# Minibinder design review: AP complex subunit sigma

The target is AP complex subunit sigma from Amniota.

Target sequence: MIHFILLFSRQGKLRLQKWYITLPDKERKKITREIVQIILSRGHRTSSFVDWKELKLVYKRYASLYFCCAIENQDNELLTLEIVHRYVELLDKYFGNVCELDIIFNFEKAYFILDEFIIGGEIQETSKKIAVKAIEDSDMLQEEL

Starting binder sequence: SVASEFRKYLSRSLDLKKRGISEEMVRDNPEILLDYLKDQVTDPAEIVELDRLYEEFLKEISQ

The two are predicted to dock like this:
């Protein structure tokens, strides 16, 4: 099960968060600060995988953003990294060369795209075409305006 | 103005809550934008207005 997903800048500023476990806001903020510090302190040539407490962190940098996904030890970290790649690829297709401002100003689209890959902490089977079409159908105002 | 754009964003976030988007997502993301905007703005009067708008928003979503 995926516990949470964090998107943050190179400067450690949170840009998006999704929690699949229930935690108090203070604990989520404490965890976020700790994870960001750990990932940003690592060198450029370290692996995309970090053990943290009882979890594994799967992370990758894409241009100005870090993507981090926290999974349980029995979960497939390579599959998780592939899902992160596919999510970023779909964001790129939707926004046209996605940047942090696209995420900040259009968080509902970013969450909707994420839900095509992950529901309740479980990875879903989706194609890029199906996910993009679902987003376009739910956002009819952009096509009609 | 930066404050005018933030007001529009907050209004849209309230509309998303009415359409069933999770309260957690509607609560978390305006804070992210507020932090970004406060880093960009140098006018203290505009910073005060941004904070006021955000506090008003928090009262509205807590109802």
């Amino acid at each position: 099960m995926i516990h949470f997903i964090l998107l943050f800048s190179r400067q450690g500023k949170l840009r998006l968060q999704k929690w699949y476990i229930t935690l108090p806001d203070k604990e989520r903020k404490k965890i976020t600060r700790e994870i960001v510090q750990i990932i940003l302190s690592r060198g450029h040539r370290t692996s995309s995988f970090v053990d943290w407490k009882e979890l594994k962190l799967v992370y990758k940098r894409y241009a100005s953003l870090y993507f981090c996904c926290a999974i349980e030890n029995q979960d497939n970290e390579l599959l998780t990294l592939e899902i992160v790649h596919r999510y970023v690829e779909l964001l790129d297709k939707y926004f046209g060369n996605v940047c942090e401002l696209d995420i900040i100003f259009n968080f509902e689209k970013a969450y909707f795209i994420l839900d095509e890959f992950i529901i309740g902490g479980e990875i879903q089977e989706t194609s890029k075409k199906i996910a993009v079409k679902a987003i376009e159908d739910s956002d009819m105002l952009q096509e009609e305006l | 103005s930066v404050a005018s754009e933030f007001r529009k964003y907050l209004s849209r976030s309230l509309d998303l809550k009415k359409r069933g988007i999770s309260e957690e997502m509607v609560r978390d993301n305006p804070e992210i934008l507020l932090d970004y905007l406060k880093d960009q703005v140098t006018d203290p009067a505009e910073i005060v207005e941004l904070d006021r708008l955000y506090e008003e928003f928090l009262k509205e979503i807590s109802q």

All structures and binding outcomes here are computed predictions, not measurements.

## 1. L33V

The starting design is the reference. Its Leu33, in helix 2, packs against target Ile104 and Phe105. The predicted binding outlook for L33V is strongly negative. The mutant has no reliable pose, but shorter, β-branched valine probably reaches this hydrophobic patch poorly and suits a helix less well.

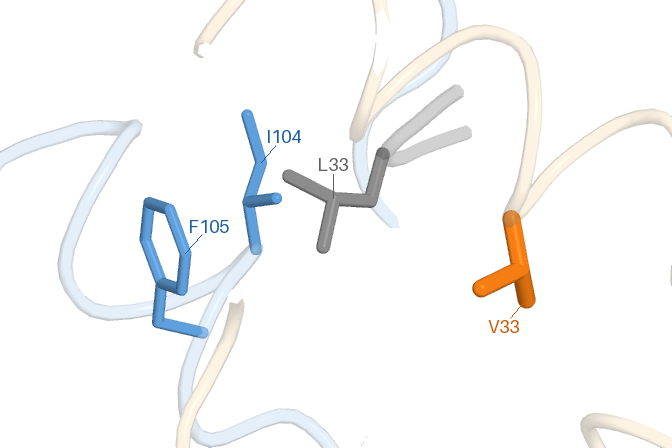
L33V on the reference pose near Ile104 and Phe105, with the old side chain gray, the new orange and target residues blue. In every panel, a dashed line is a polar contact in that particular model; the description keeps to bonds found in a majority of the models.

## 2. D28N

Binder Asp28, in helix 2, touches target Gln17 and pairs with Arg28, close to the like-charged Asp25. In predicted binding, D28N is a step backward. No dependable pose emerges; the lost salt bridge may outweigh any relief from repulsion.

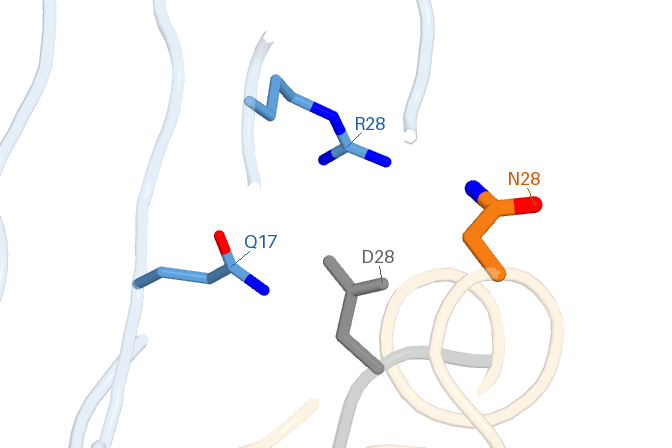
D28N on the reference pose, with target Gln17 and Arg28.

## 3. R12M and Y36T

In binder helix 1, Arg12 hydrogen-bonds to the target's Phe105 backbone and pairs with Glu108; in helix 2, Tyr36 rests on target Leu101 and Ile104. The computed verdict is greatly reduced binding, with placement uncertain. Methionine lacks arginine's polar groups and threonine covers less surface than tyrosine, so either could be responsible.

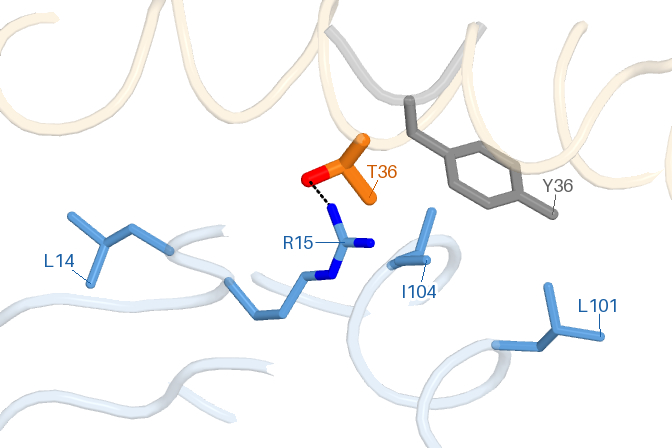
Y36T with target Leu14, Arg15, Leu101 and Ile104.

## 4. I32W and L33I

Binder Ile32 lies against target strand residue Arg15 and neighboring Leu14, while Leu33 meets Ile104 and Phe105. With both mutations, the binder is expected to bind far more loosely. The pose is unresolved. Tryptophan may crowd the site, or isoleucine may share valine's branching problem.

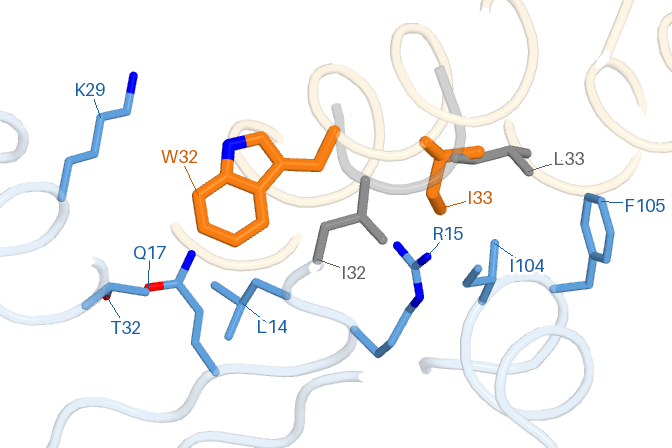
I32W and L33I with target Leu14, Arg15, Ile104 and Phe105.

## 5. R12N and I32S

Binder Arg12 engages target Phe105 and Glu108, and Ile32 covers Leu14 and Arg15. This mutant's predicted affinity decreases, and its contacts cannot be trusted. Losing the charge, the nonpolar packing or both could explain it.

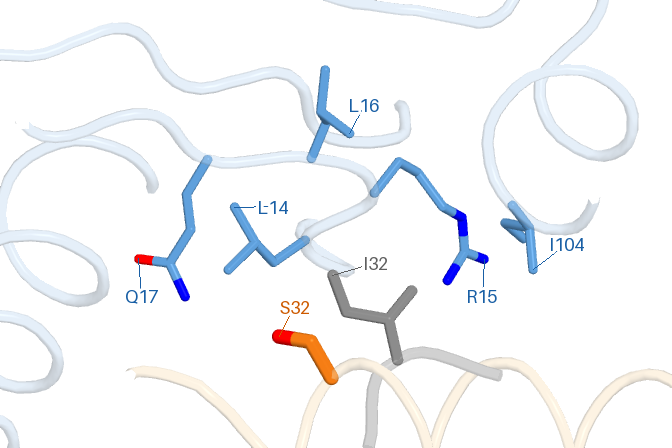
I32S on the reference pose, with target Leu14, Arg15 and Ile104.

## 6. D28Q and N29Q

Binder Asp28 pairs with target Arg28, while adjacent Asn29 touches Phe107 and Tyr111 and hydrogen-bonds to the latter. The modelled binding outlook is negative, with no settled pose. Neutralizing Asp28 may suffice, as with D28N, though a longer amide at 29 could also miss its hydrogen bond.

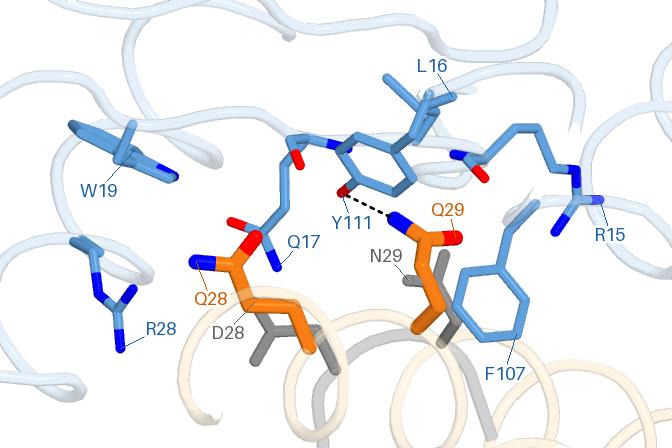
D28Q and N29Q with target Gln17, Arg28, Phe107 and Tyr111.

## 7. L33V and Y36W

Binder Leu33 and Tyr36 together cover target Leu101, Ile104 and Phe105. In predicted binding, this mutant is a long step backward, and its pose is doubtful. L33V alone causes a large loss, so little can be inferred about tryptophan.

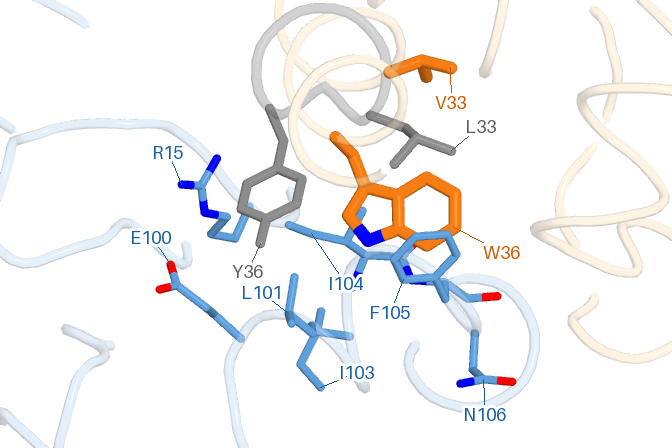
L33V and Y36W on the reference pose, with target Leu101, Ile104 and Phe105.

## 8. Y9F

Tyr9, in binder helix 1, leans on target Phe107. The computed verdict on Y9F is improved binding, and it becomes the reference. Phe9 touches both Phe105 and Phe107, and binder Ile32 gains contact with Ile104. Removing the hydroxyl probably lets the ring settle better into nonpolar surroundings.

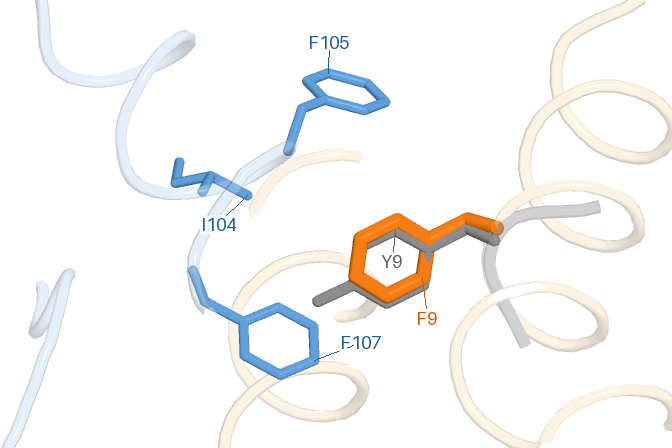
Y9F with target Ile104, Phe105 and Phe107.

## 9. E24R

Glu24, in binder helix 2, forms a salt bridge with target Arg28. With E24R, the binder is predicted to bind more loosely. Arg24 pairs with target Asp25, and binder Asp28 no longer sits near that acid. However, Arg24 lies close to target Arg28, and replacing attraction with repulsion there likely costs more.

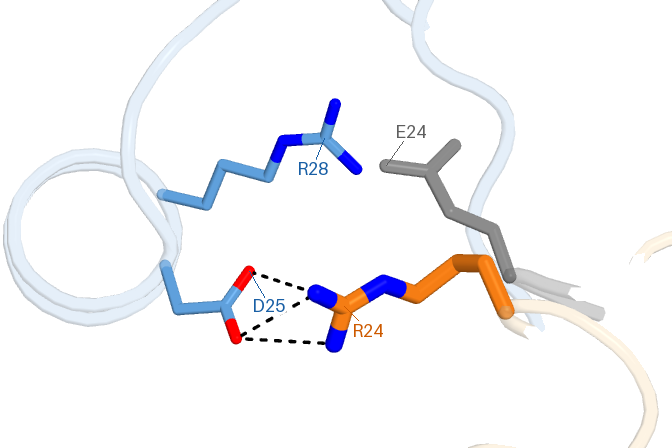
E24R with target Asp25 and Arg28.

## 10. N29D and Y36M

Binder Asn29 contacts target Phe107 and hydrogen-bonds to Tyr111; Tyr36 covers Leu101 and Ile104. The mutant's predicted affinity falls sharply, and no convincing pose results. A charge beside aromatic rings could be costly, as could losing the broad ring at 36.

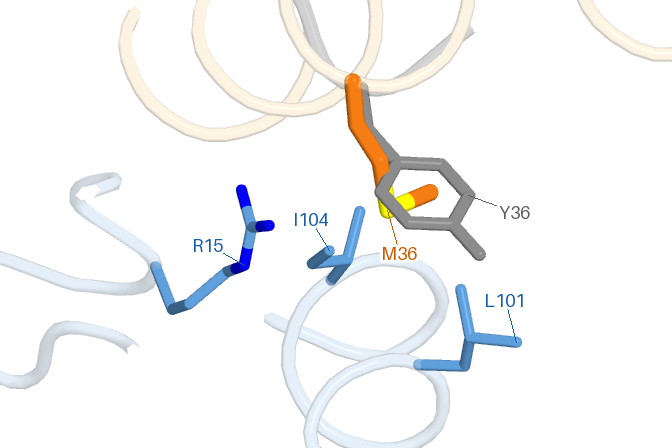
Y36M on the reference pose, with target Arg15, Leu101 and Ile104.

## 11. M25Y

In the reference, Met25 of helix 2 packs against target Phe107 and Tyr111. The computed binding outlook for M25Y is strongly negative. Tyr25 keeps both contacts and adds packing and a hydrogen bond with target Lys18, while binder Arg27 loses a like-charge encounter with target Arg28. These contacts do not explain the loss.

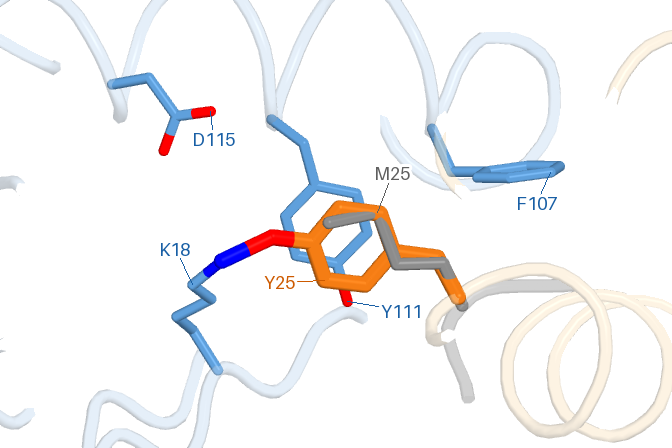
M25Y with target Lys18, Phe107, Tyr111 and Asp115.

## 12. L33M

Binder Leu33 sits against target Ile104 and Phe105. In predicted binding, L33M is an improvement, and it joins Y9F in the reference. Met33 has the same partners, so contacts alone do not account for the gain. Its long, flexible chain may fit the patch more closely, consistent with valine's poor showing.

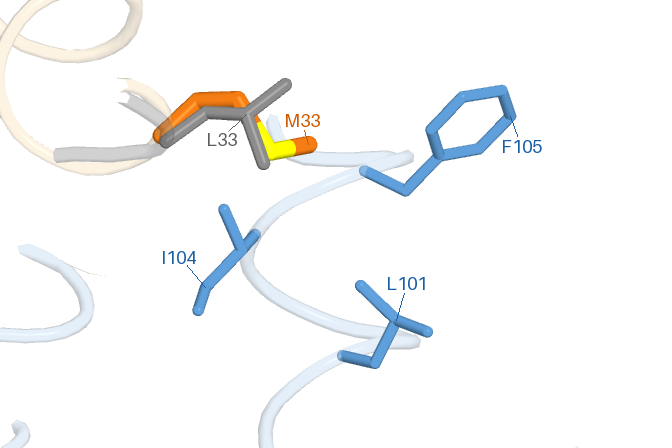
L33M with target Leu101, Ile104 and Phe105.

## 13. L16I and D39R

Leu16, in binder helix 1, touches target Glu108, and Asp39, in helix 2, pairs with target Lys13. The modelled verdict is much weaker binding, without a credible pose. Arginine would likely repel Lys13, but β-branching at 16 may also contribute.

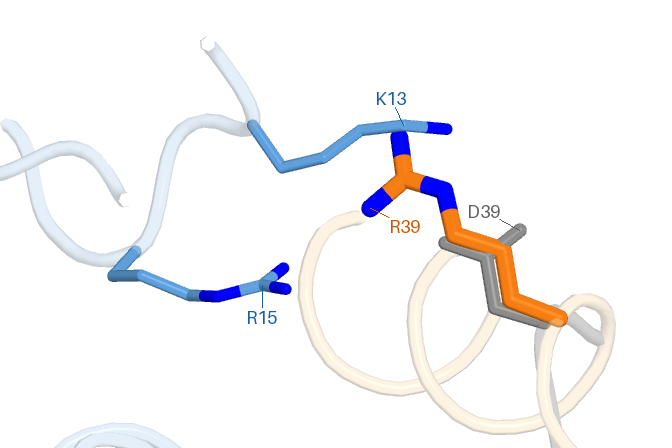
D39R on the reference pose, with target Lys13 and Arg15.

## 14. E24R

In the reference that now includes Met33, Glu24 still pairs with target Arg28. With E24R, the binder is expected to bind more loosely. Arg24 again pairs with target Asp25 while approaching Arg28, and binder Asp28 again escapes Asp25. Met33 also picks up target Leu101, apparently too little to offset the charge reversal.

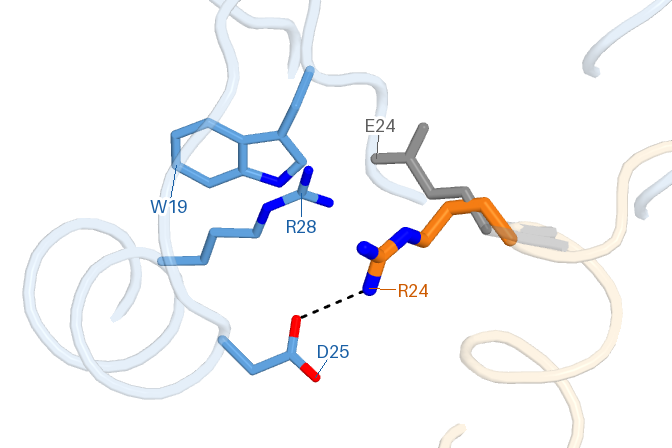
E24R with target Trp19, Asp25 and Arg28.

## 15. I32D

Binder Ile32 now packs against target Leu14, Arg15 and Ile104. Predicted affinity drops steeply with I32D, and the pose becomes unreliable. Despite nearby Arg15, this site seems to need nonpolar packing, and a carboxylate would be costly to bury there.

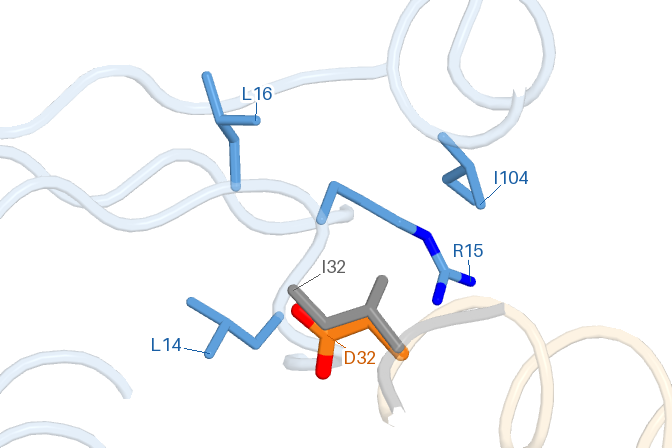
I32D on the reference pose, with target Leu14, Arg15, Leu16 and Ile104.

## 16. S13V and I21M

Ser13, in binder helix 1, only grazes target Phe107, and loop residue Ile21 has no consistent target contact. The predicted binding outlook is positive, and both mutations are kept. Val13 packs against Phe107, and Met21 reaches Phe107 and Glu108. Fuller nonpolar coverage of that ring is a plausible cause, though neither mutation is tested alone.

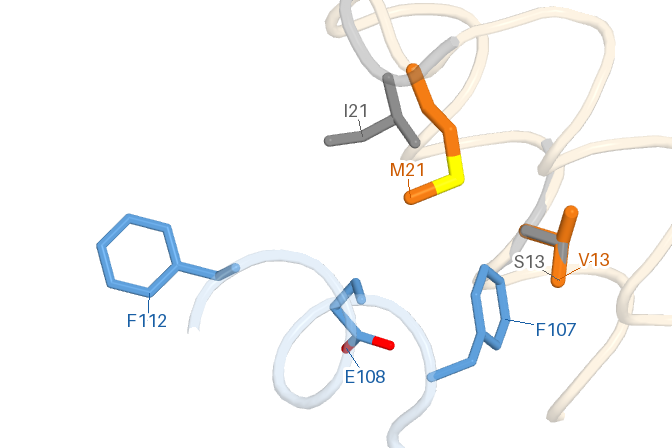
S13V and I21M with target Phe107, Glu108 and Phe112.

## The resulting design

The best design carries Y9F, S13V, I21M and L33M. It is predicted to bind far better than the starting design, with a confidently modelled interface.

Final binder sequence: SVASEFRKFLSRVLDLKKRGMSEEMVRDNPEIMLDYLKDQVTDPAEIVELDRLYEEFLKEISQ

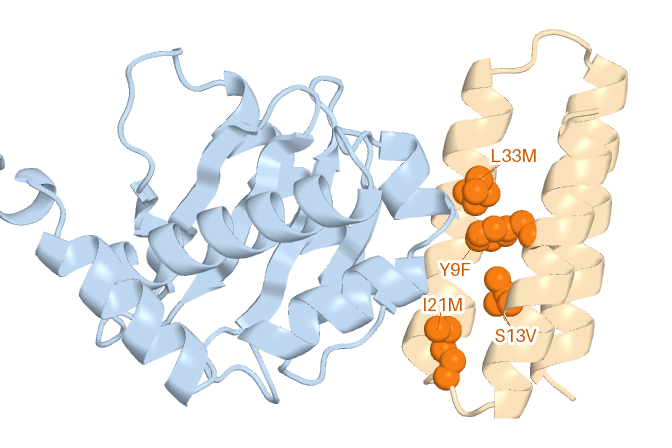
The final complex, with the target pale blue, the binder pale orange and mutated side chains as orange spheres.

## What the target wants

The predictions favor close nonpolar packing on target Leu101, Ile104, Phe105, Phe107 and Tyr111. On the binder, that means phenylalanine at 9, methionine at 25 and 33, and isoleucine at 32, which also covers target Leu14 and Arg15. Valine at 13 and methionine at 21 are favored as a pair.

Around this core, the predictions favor keeping binder acids near target bases: Glu24 and Asp28 by Arg28, Glu31 by Lys29, and Asp35 and Asp39 by Lys13. Support is firmest at 24 and 28, although Asp28's salt bridge is absent from the final model; 31 and 35 are untested. Binder Arg12, Leu16, Asn29 and Tyr36 also look worth keeping for their contacts, but are only ever changed alongside another residue.

The predictions disfavor valine at 33, aspartate at 32, arginine at 24, a neutral amide at 28 and tyrosine at 25. That last case shows that extra contacts need not improve predicted binding.